User: What is the target?

Reply: It is TsaE from Leptospira, a protein involved in making the tRNA modification threonylcarbamoyladenosine.

User: Here are the sequences, the binder being a 67-residue minibinder.

Target: MLGRFENLTLDSIDIPVSKLAGILAAVWKEGKFPLLLLSGKMGSGKTTFVSKLVKALLDELKPGLDKSKLFVNSPTYTLMNEYPFPQIQNKSEDPLEIFHFDLYRIGSSEEIPDLGFEEYWNGKGISLIEWWEKAEPEFKDRKFRIKIDLAEADEDTRNLQIEFLGEEWRRSDLEIESFLSSEKIL

Starting binder: MPKPKLIVIRAPLIEDDDSDEEIEENIRYLRDLLEEVDDEDAREQVRQFADYYIEALEELRRRRRRQ

Predicted complex (target, then binder):
């Protein structure tokens, strides 16, 4: 299921981000762990998107949580930043864990086993992975995958593409088709 | 040259009701992490992250002392 959102500003991108966060929250509450695969050139706004999505997810899962001190930066040299929210638990009593990866510096997928990343992608938390293409073979058999592409449209606007991968997303209660058929931002 | 190395930076959750002990533990964690990183580019990234959260934690402590 694929949706395109064109000419988004820093403010109007909040609309698809908020709806995406609602879908992530619903799935995570059931004990499933979405895996977000982010594409886009350097400077396309991936880190800003991650920051907005994490804040929107917190709004869905714990309204009133003070997120004013949340700082998100791309972990290009450290490879992963962890954002734990142990006071937020799903019905399986999993604490909310958000893992932000940047695989830009990975030379090939053969490097991944030595880095110890796979355990984070196997039901520990929600992973947001910049430059995921560097480790593409690692993701092909995983469930609840979402591909996200950000591209510069104009100086101050971006085009966003969202693709829900796999049959596990075909559920009427998630309203994904309705979300993706909204081609314009209010 | 050097192969990428995983350095996990765990963002502290900052809550208004954190104890002074919890605030100190998080500051210590961030400072210790910064000192353990050998790679110059990774250290700068850790420093940017740590400086932000240490200031946020110190601001919370200052605000609480005035209340």

Where is the site?

Reply: It centres on target residues Lys69 to Phe85, a loop running into a strand, with Arg105, Ile106 and Phe117 alongside. The binder's extended N-terminal segment pairs with that strand, while its second helix covers the loop. All structures and binding effects here are computational predictions, not measurements.

User: Each trial modifies the best design so far, the template. What does K5I/I7S do?

Reply: It is predicted to bind worse. Binder Ile7 rests against target Thr78 and shares a backbone hydrogen bond with it, whereas Ser7 bonds to Met80 and touches Phe117. Position 5 stays peripheral, but binder Pro4 loses target Leu79, Arg105 and Ile106, suggesting that the segment slips out of place.

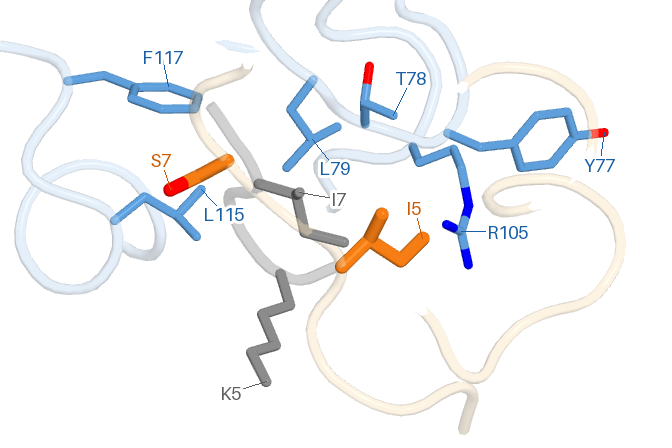
K5I/I7S near target Tyr77, Thr78, Leu79 and Phe117, with old side chains gray, new ones orange and target residues blue. Dashes in these pictures mark polar contacts in a single prediction; the text follows the consensus of the predictions, so the two can differ.

User: And I7N/E59P?

Reply: Predicted affinity falls. Asn7 retains the Thr78 contacts, but Pro59 gives up the binder's salt bridge to target Lys69 and may distort the second helix. Binder Ile9 also loses its backbone bond to target Met80.

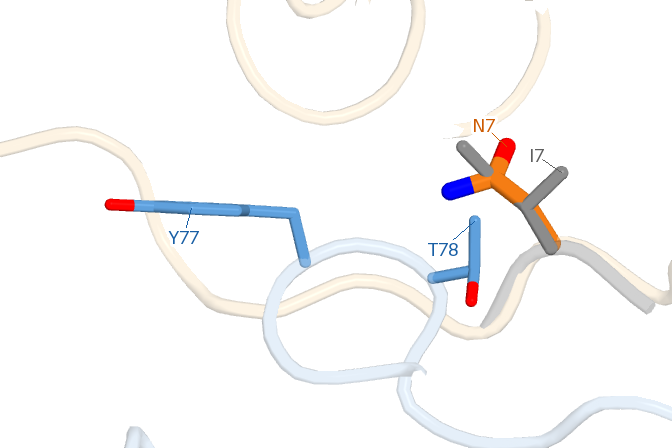
I7N beside target Tyr77 and Thr78.

User: What about E15L/Q48S?

Reply: Predicted affinity is essentially unchanged, so the template stays. Binder position 15 only grazes the target as either residue. Ser48 drops Gln48's contact with target Phe71 and hydrogen bond to Asn73, which suggests these are dispensable.

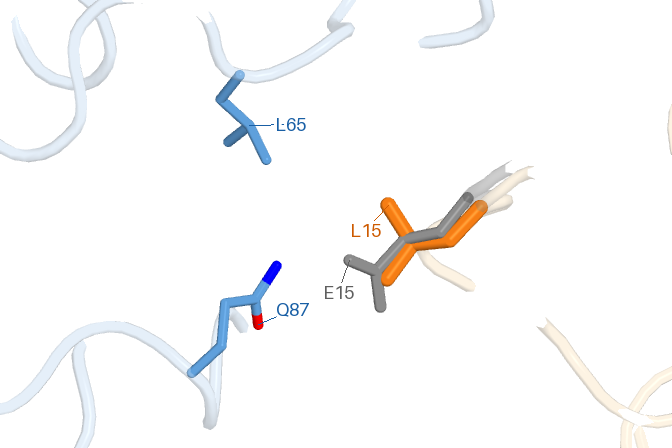
E15L near target Leu65 and Gln87.

User: And E15D/Q48R, at the same positions?

Reply: This is predicted to bind about as well as the template. Asp15 has no lasting contact, and Arg48 merely brushes target Phe71. Both positions seem to tolerate varied chemistry.

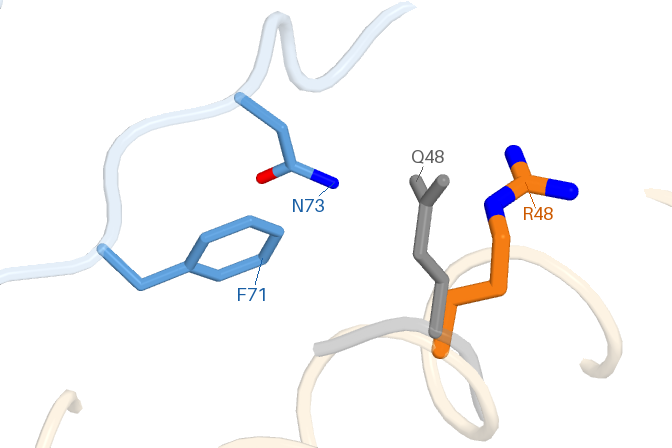
Q48R near target Phe71 and Asn73.

User: How does L6T/L13Q fare?

Reply: It is expected to reduce affinity. Binder positions 6 and 13, both in the N-terminal segment, still meet target Phe117 and Phe85 respectively. Polar side chains probably suit those aromatic rings less well than leucines do.

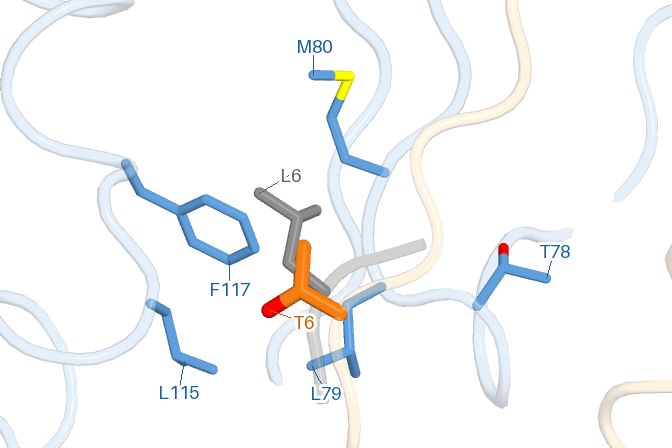
L6T near target Leu79, Met80 and Phe117.

User: What happens with V8I/A42N?

Reply: Predicted affinity decreases. Ile8 lies against target Met80 as valine does, and Asn42, on the second helix, keeps target Tyr77 while adding a hydrogen bond to Arg105. However, binder Ile9 loses its backbone bond to Met80 and binder Arg10 leaves target Pro84, so the extra bulk may disturb the strand pairing.

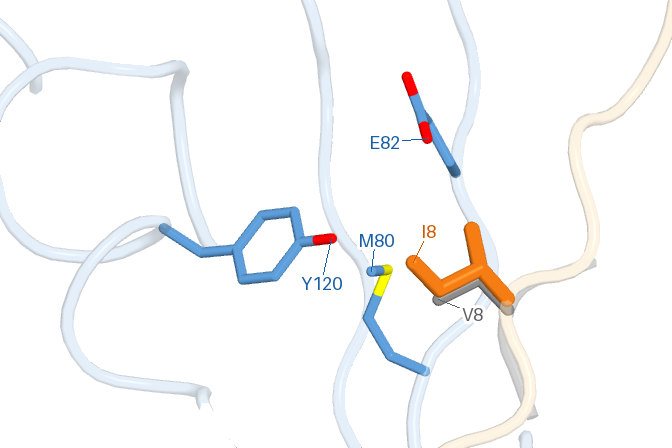
V8I near target Met80, Glu82 and Tyr120.

User: And I9R/Y52V?

Reply: The pair is predicted to diminish binding. Arg9 gains hydrogen bonds to target Ser74, Thr78 and Asn81 but loses the backbone bond to Met80. On the helix, Val52 keeps target Phe71 yet lacks tyrosine's packing and hydrogen bond with Lys69. The new polar contacts apparently fail to offset these losses.

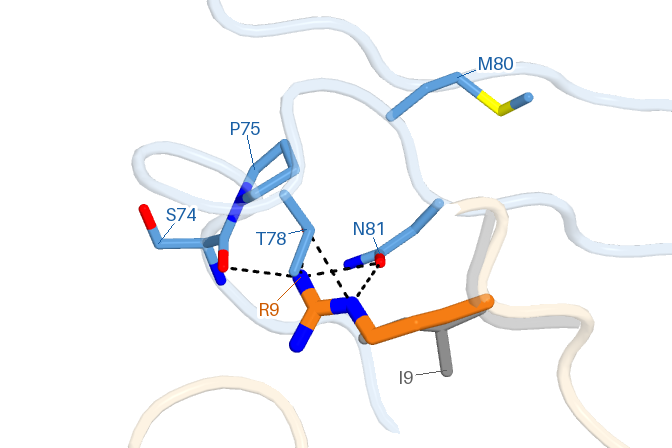
I9R near target Ser74, Thr78, Met80 and Asn81.

User: What does K5E/I9M do?

Reply: Predicted affinity rises, and this becomes the template. Met9 preserves isoleucine's contact with target Thr78 and backbone bonds to Met80 and Glu82, and also reaches Asn81. Glu5 stays at the fringe, like lysine. A longer, flexible nonpolar side chain plausibly fills the space at position 9 better, though the substitutions are not tested separately.

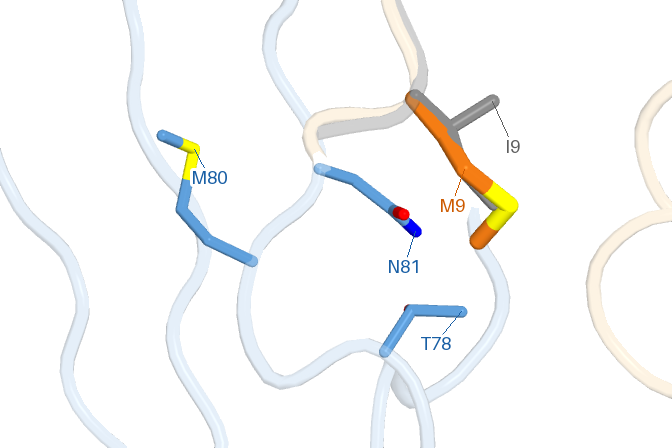
I9M beside target Thr78, Met80 and Asn81.

User: And L6F/L13G?

Reply: It is predicted to bind worse. Phe6 adds target Leu79, Met80 and Leu115 to the existing Phe117 contact, but Gly13 has no side chain to cover target Phe85. That loss, or glycine's flexibility, may outweigh any gain from the ring.

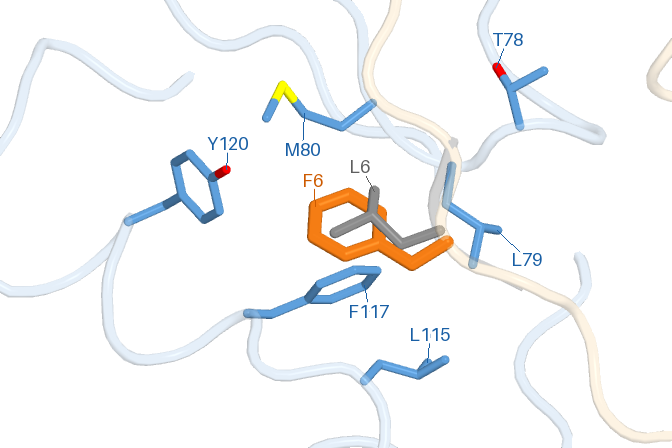
L6F among target Leu79, Met80, Leu115 and Phe117.

User: What about I7S/R10F?

Reply: Predicted affinity falls sharply. In the template, binder Ile7 holds target Thr78, while Arg10 lies against Pro84 and forms a salt bridge with Glu82. The variant has no reliable placement, so its contacts are unknown. Weakening the paired segment at both points is a plausible cause.

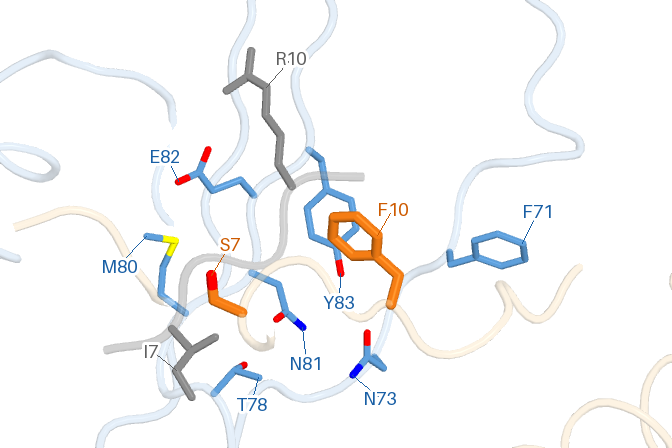
I7S/R10F with target Thr78, Met80, Glu82 and Tyr83.

User: How does D39E/Q48M fare?

Reply: It is expected to enhance affinity and is carried forward. Binder Asp39, in a loop before the second helix, has no stable contact, whereas the longer Glu39 just reaches positively charged target Arg105. Met48 skims target Phe71, much as glutamine does in this template. Charge attraction may help, but such faint contacts explain little.

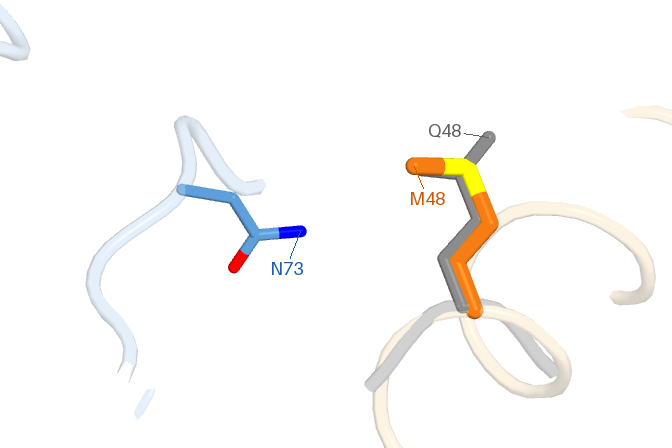
Q48M near target Asn73.

User: And L6Q/R10D?

Reply: This is predicted to bind far worse, and its position on the target is uncertain. It replaces the leucine against target Phe117 with a polar residue, and the arginine against Glu82 and Pro84 with an acidic one. Repulsion between binder Asp10 and target Glu82 could contribute.

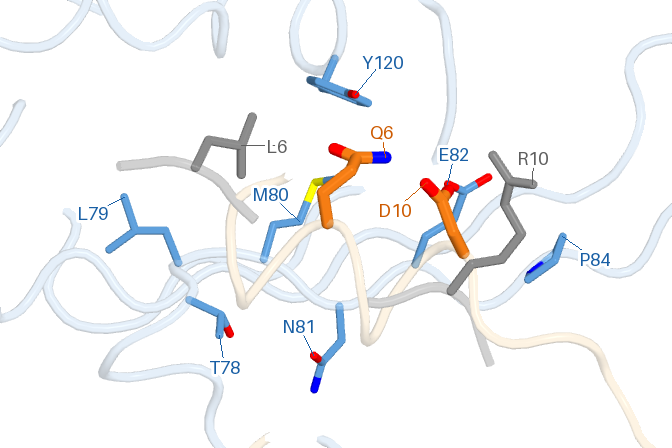
L6Q/R10D laid onto the earlier design's pose, near target Met80, Glu82 and Pro84.

User: What happens with D41G/Y52F?

Reply: Predicted affinity decreases. Phe52 keeps target Lys69 and Phe71 and adds Leu70, but has no hydroxyl to bond to the Lys69 backbone. Gly41 largely gives up aspartate's contact with target Tyr77 and may loosen the helix, where binder Gln45 loses target Thr78. Either substitution could be responsible.

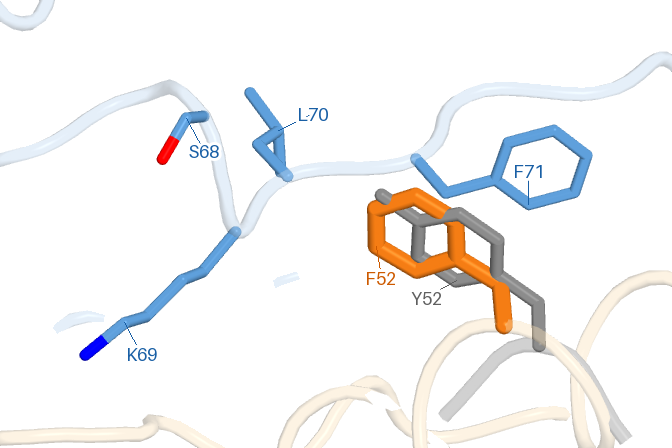
Y52F beside target Lys69, Leu70 and Phe71.

User: And F49P/Y52L?

Reply: It is expected to reduce affinity greatly. Leu52 keeps target Phe71 but loses Lys69. Pro49 presses against target Asn73, which phenylalanine only skims, yet a mid-helix proline probably disrupts the backbone. Consistent with that, binder Gln45 and Met9 both lose interactions with target Thr78.

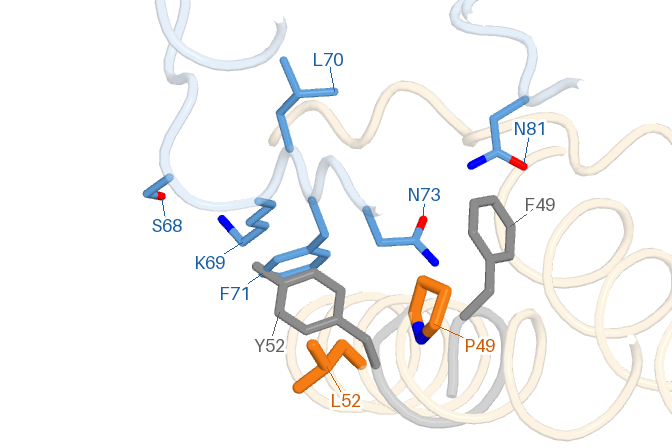
F49P/Y52L near target Lys69, Phe71 and Asn73.

User: What does E5K/P12V do?

Reply: It is predicted to boost binding and becomes the template. Lys5, the starting residue restored, stays peripheral, and binder position 12 has no persistent contact as proline or valine. Elsewhere, binder Phe49 settles against target Phe71, and binder Asp16 is no longer close to the like-charged target Asp66. The effect may be indirect, since the substituted residues' contacts do not explain it.

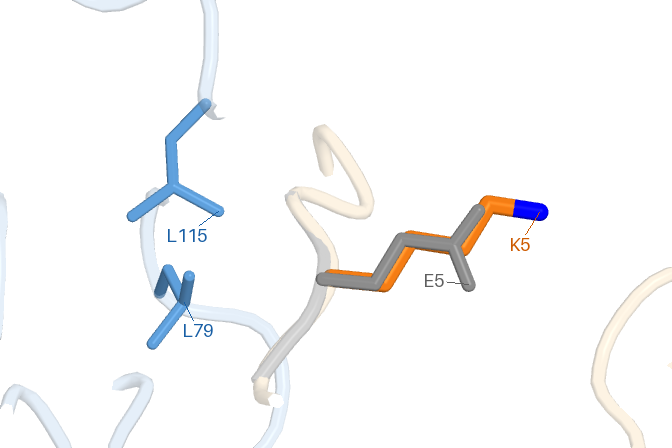
E5K near target Leu79 and Leu115.

User: And M9V/M48E?

Reply: Predicted affinity falls. The shorter Val9 keeps target Thr78 and the Glu82 backbone bond, but loses Pro75, Asn81 and the Met80 backbone bond. Glu48 gains contact with target Phe71 and a hydrogen bond to Asn73, where Met48 has no regular partner. Poorer filling at position 9 seems the likelier cause.

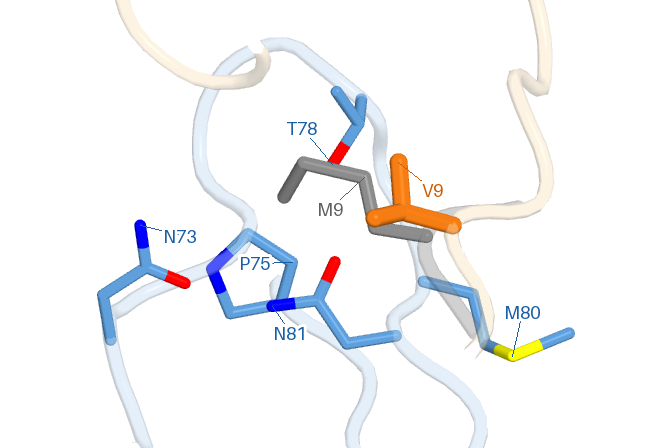
M9V near target Pro75, Thr78, Met80 and Asn81.

User: What about D41G/Q45S?

Reply: It is predicted to bind much worse. Binder Gln45 hydrogen-bonds to the target backbone at Ser74, Thr76, Tyr77 and Thr78, and to the Thr78 side chain. The short Ser45 bonds only to Asn73 and Ser74, while Gly41 again nearly loses Tyr77. D41G costs less alongside Y52F, which points toward the lost glutamine network, although that comparison involves a different template.

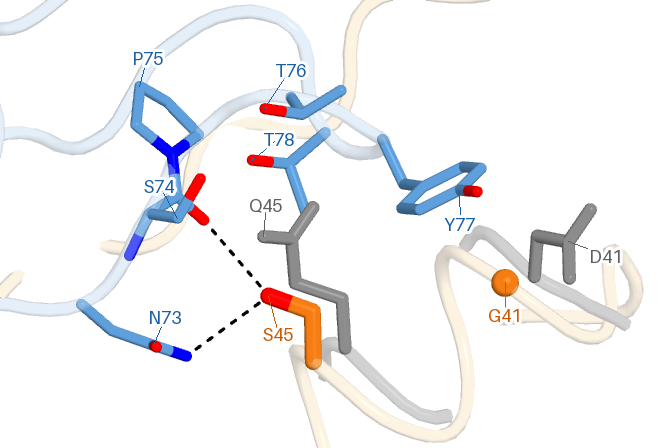
D41G/Q45S beside the target loop from Asn73 to Thr78.

User: Which design is best overall?

Reply: The template carrying I9M/P12V/D39E/Q48M, which is predicted to bind far better than the start. Its interface is modelled with confidence and includes a salt bridge between binder Glu39 and target Arg105.

Final binder: MPKPKLIVMRAVLIEDDDSDEEIEENIRYLRDLLEEVDEEDAREQVRMFADYYIEALEELRRRRRRQ

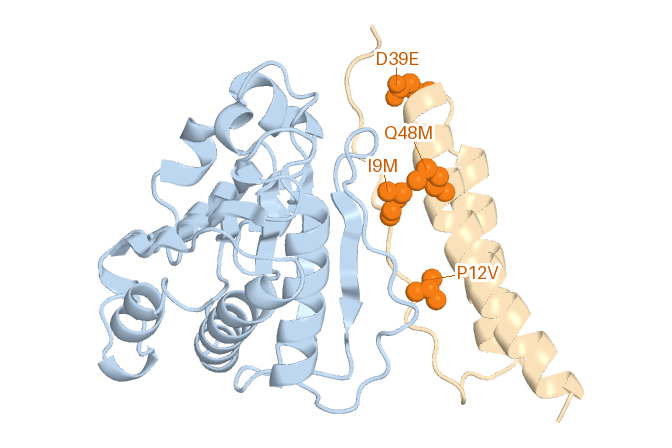
The final complex, with the target pale blue, the binder pale orange and side chains that differ from the start as orange spheres.

User: What does this target want from a binder?

Reply: Substitutions come in pairs, so individual preferences are inferences. The predictions favor an extended segment whose backbone pairs with target Thr78, Met80 and Glu82 through binder positions 7, 9 and 11. They favor nonpolar side chains along it: Leu6 against Phe117, Ile7 against Thr78, Val8 against Met80, a long, flexible Met9 reaching Pro75 and Asn81, and Leu13 against Phe85. Binder Arg10 suits the acidic target Glu82.

On the helix, they favor Gln45 for bonding to the target's Ser74 to Thr78 loop, Tyr52 for both its ring and its hydroxyl at Lys69, and aromatic Phe49 and Tyr53 against Phe71. An acidic residue at binder position 39 can meet target Arg105, while positions 15 and 48 appear more permissive.

The predictions disfavor polar replacements for the segment's nonpolar residues, acidic or aromatic residues at position 10, shortening Gln45, and proline or glycine in the second helix. Added contacts do not appear to pay when strand pairing or existing packing is lost.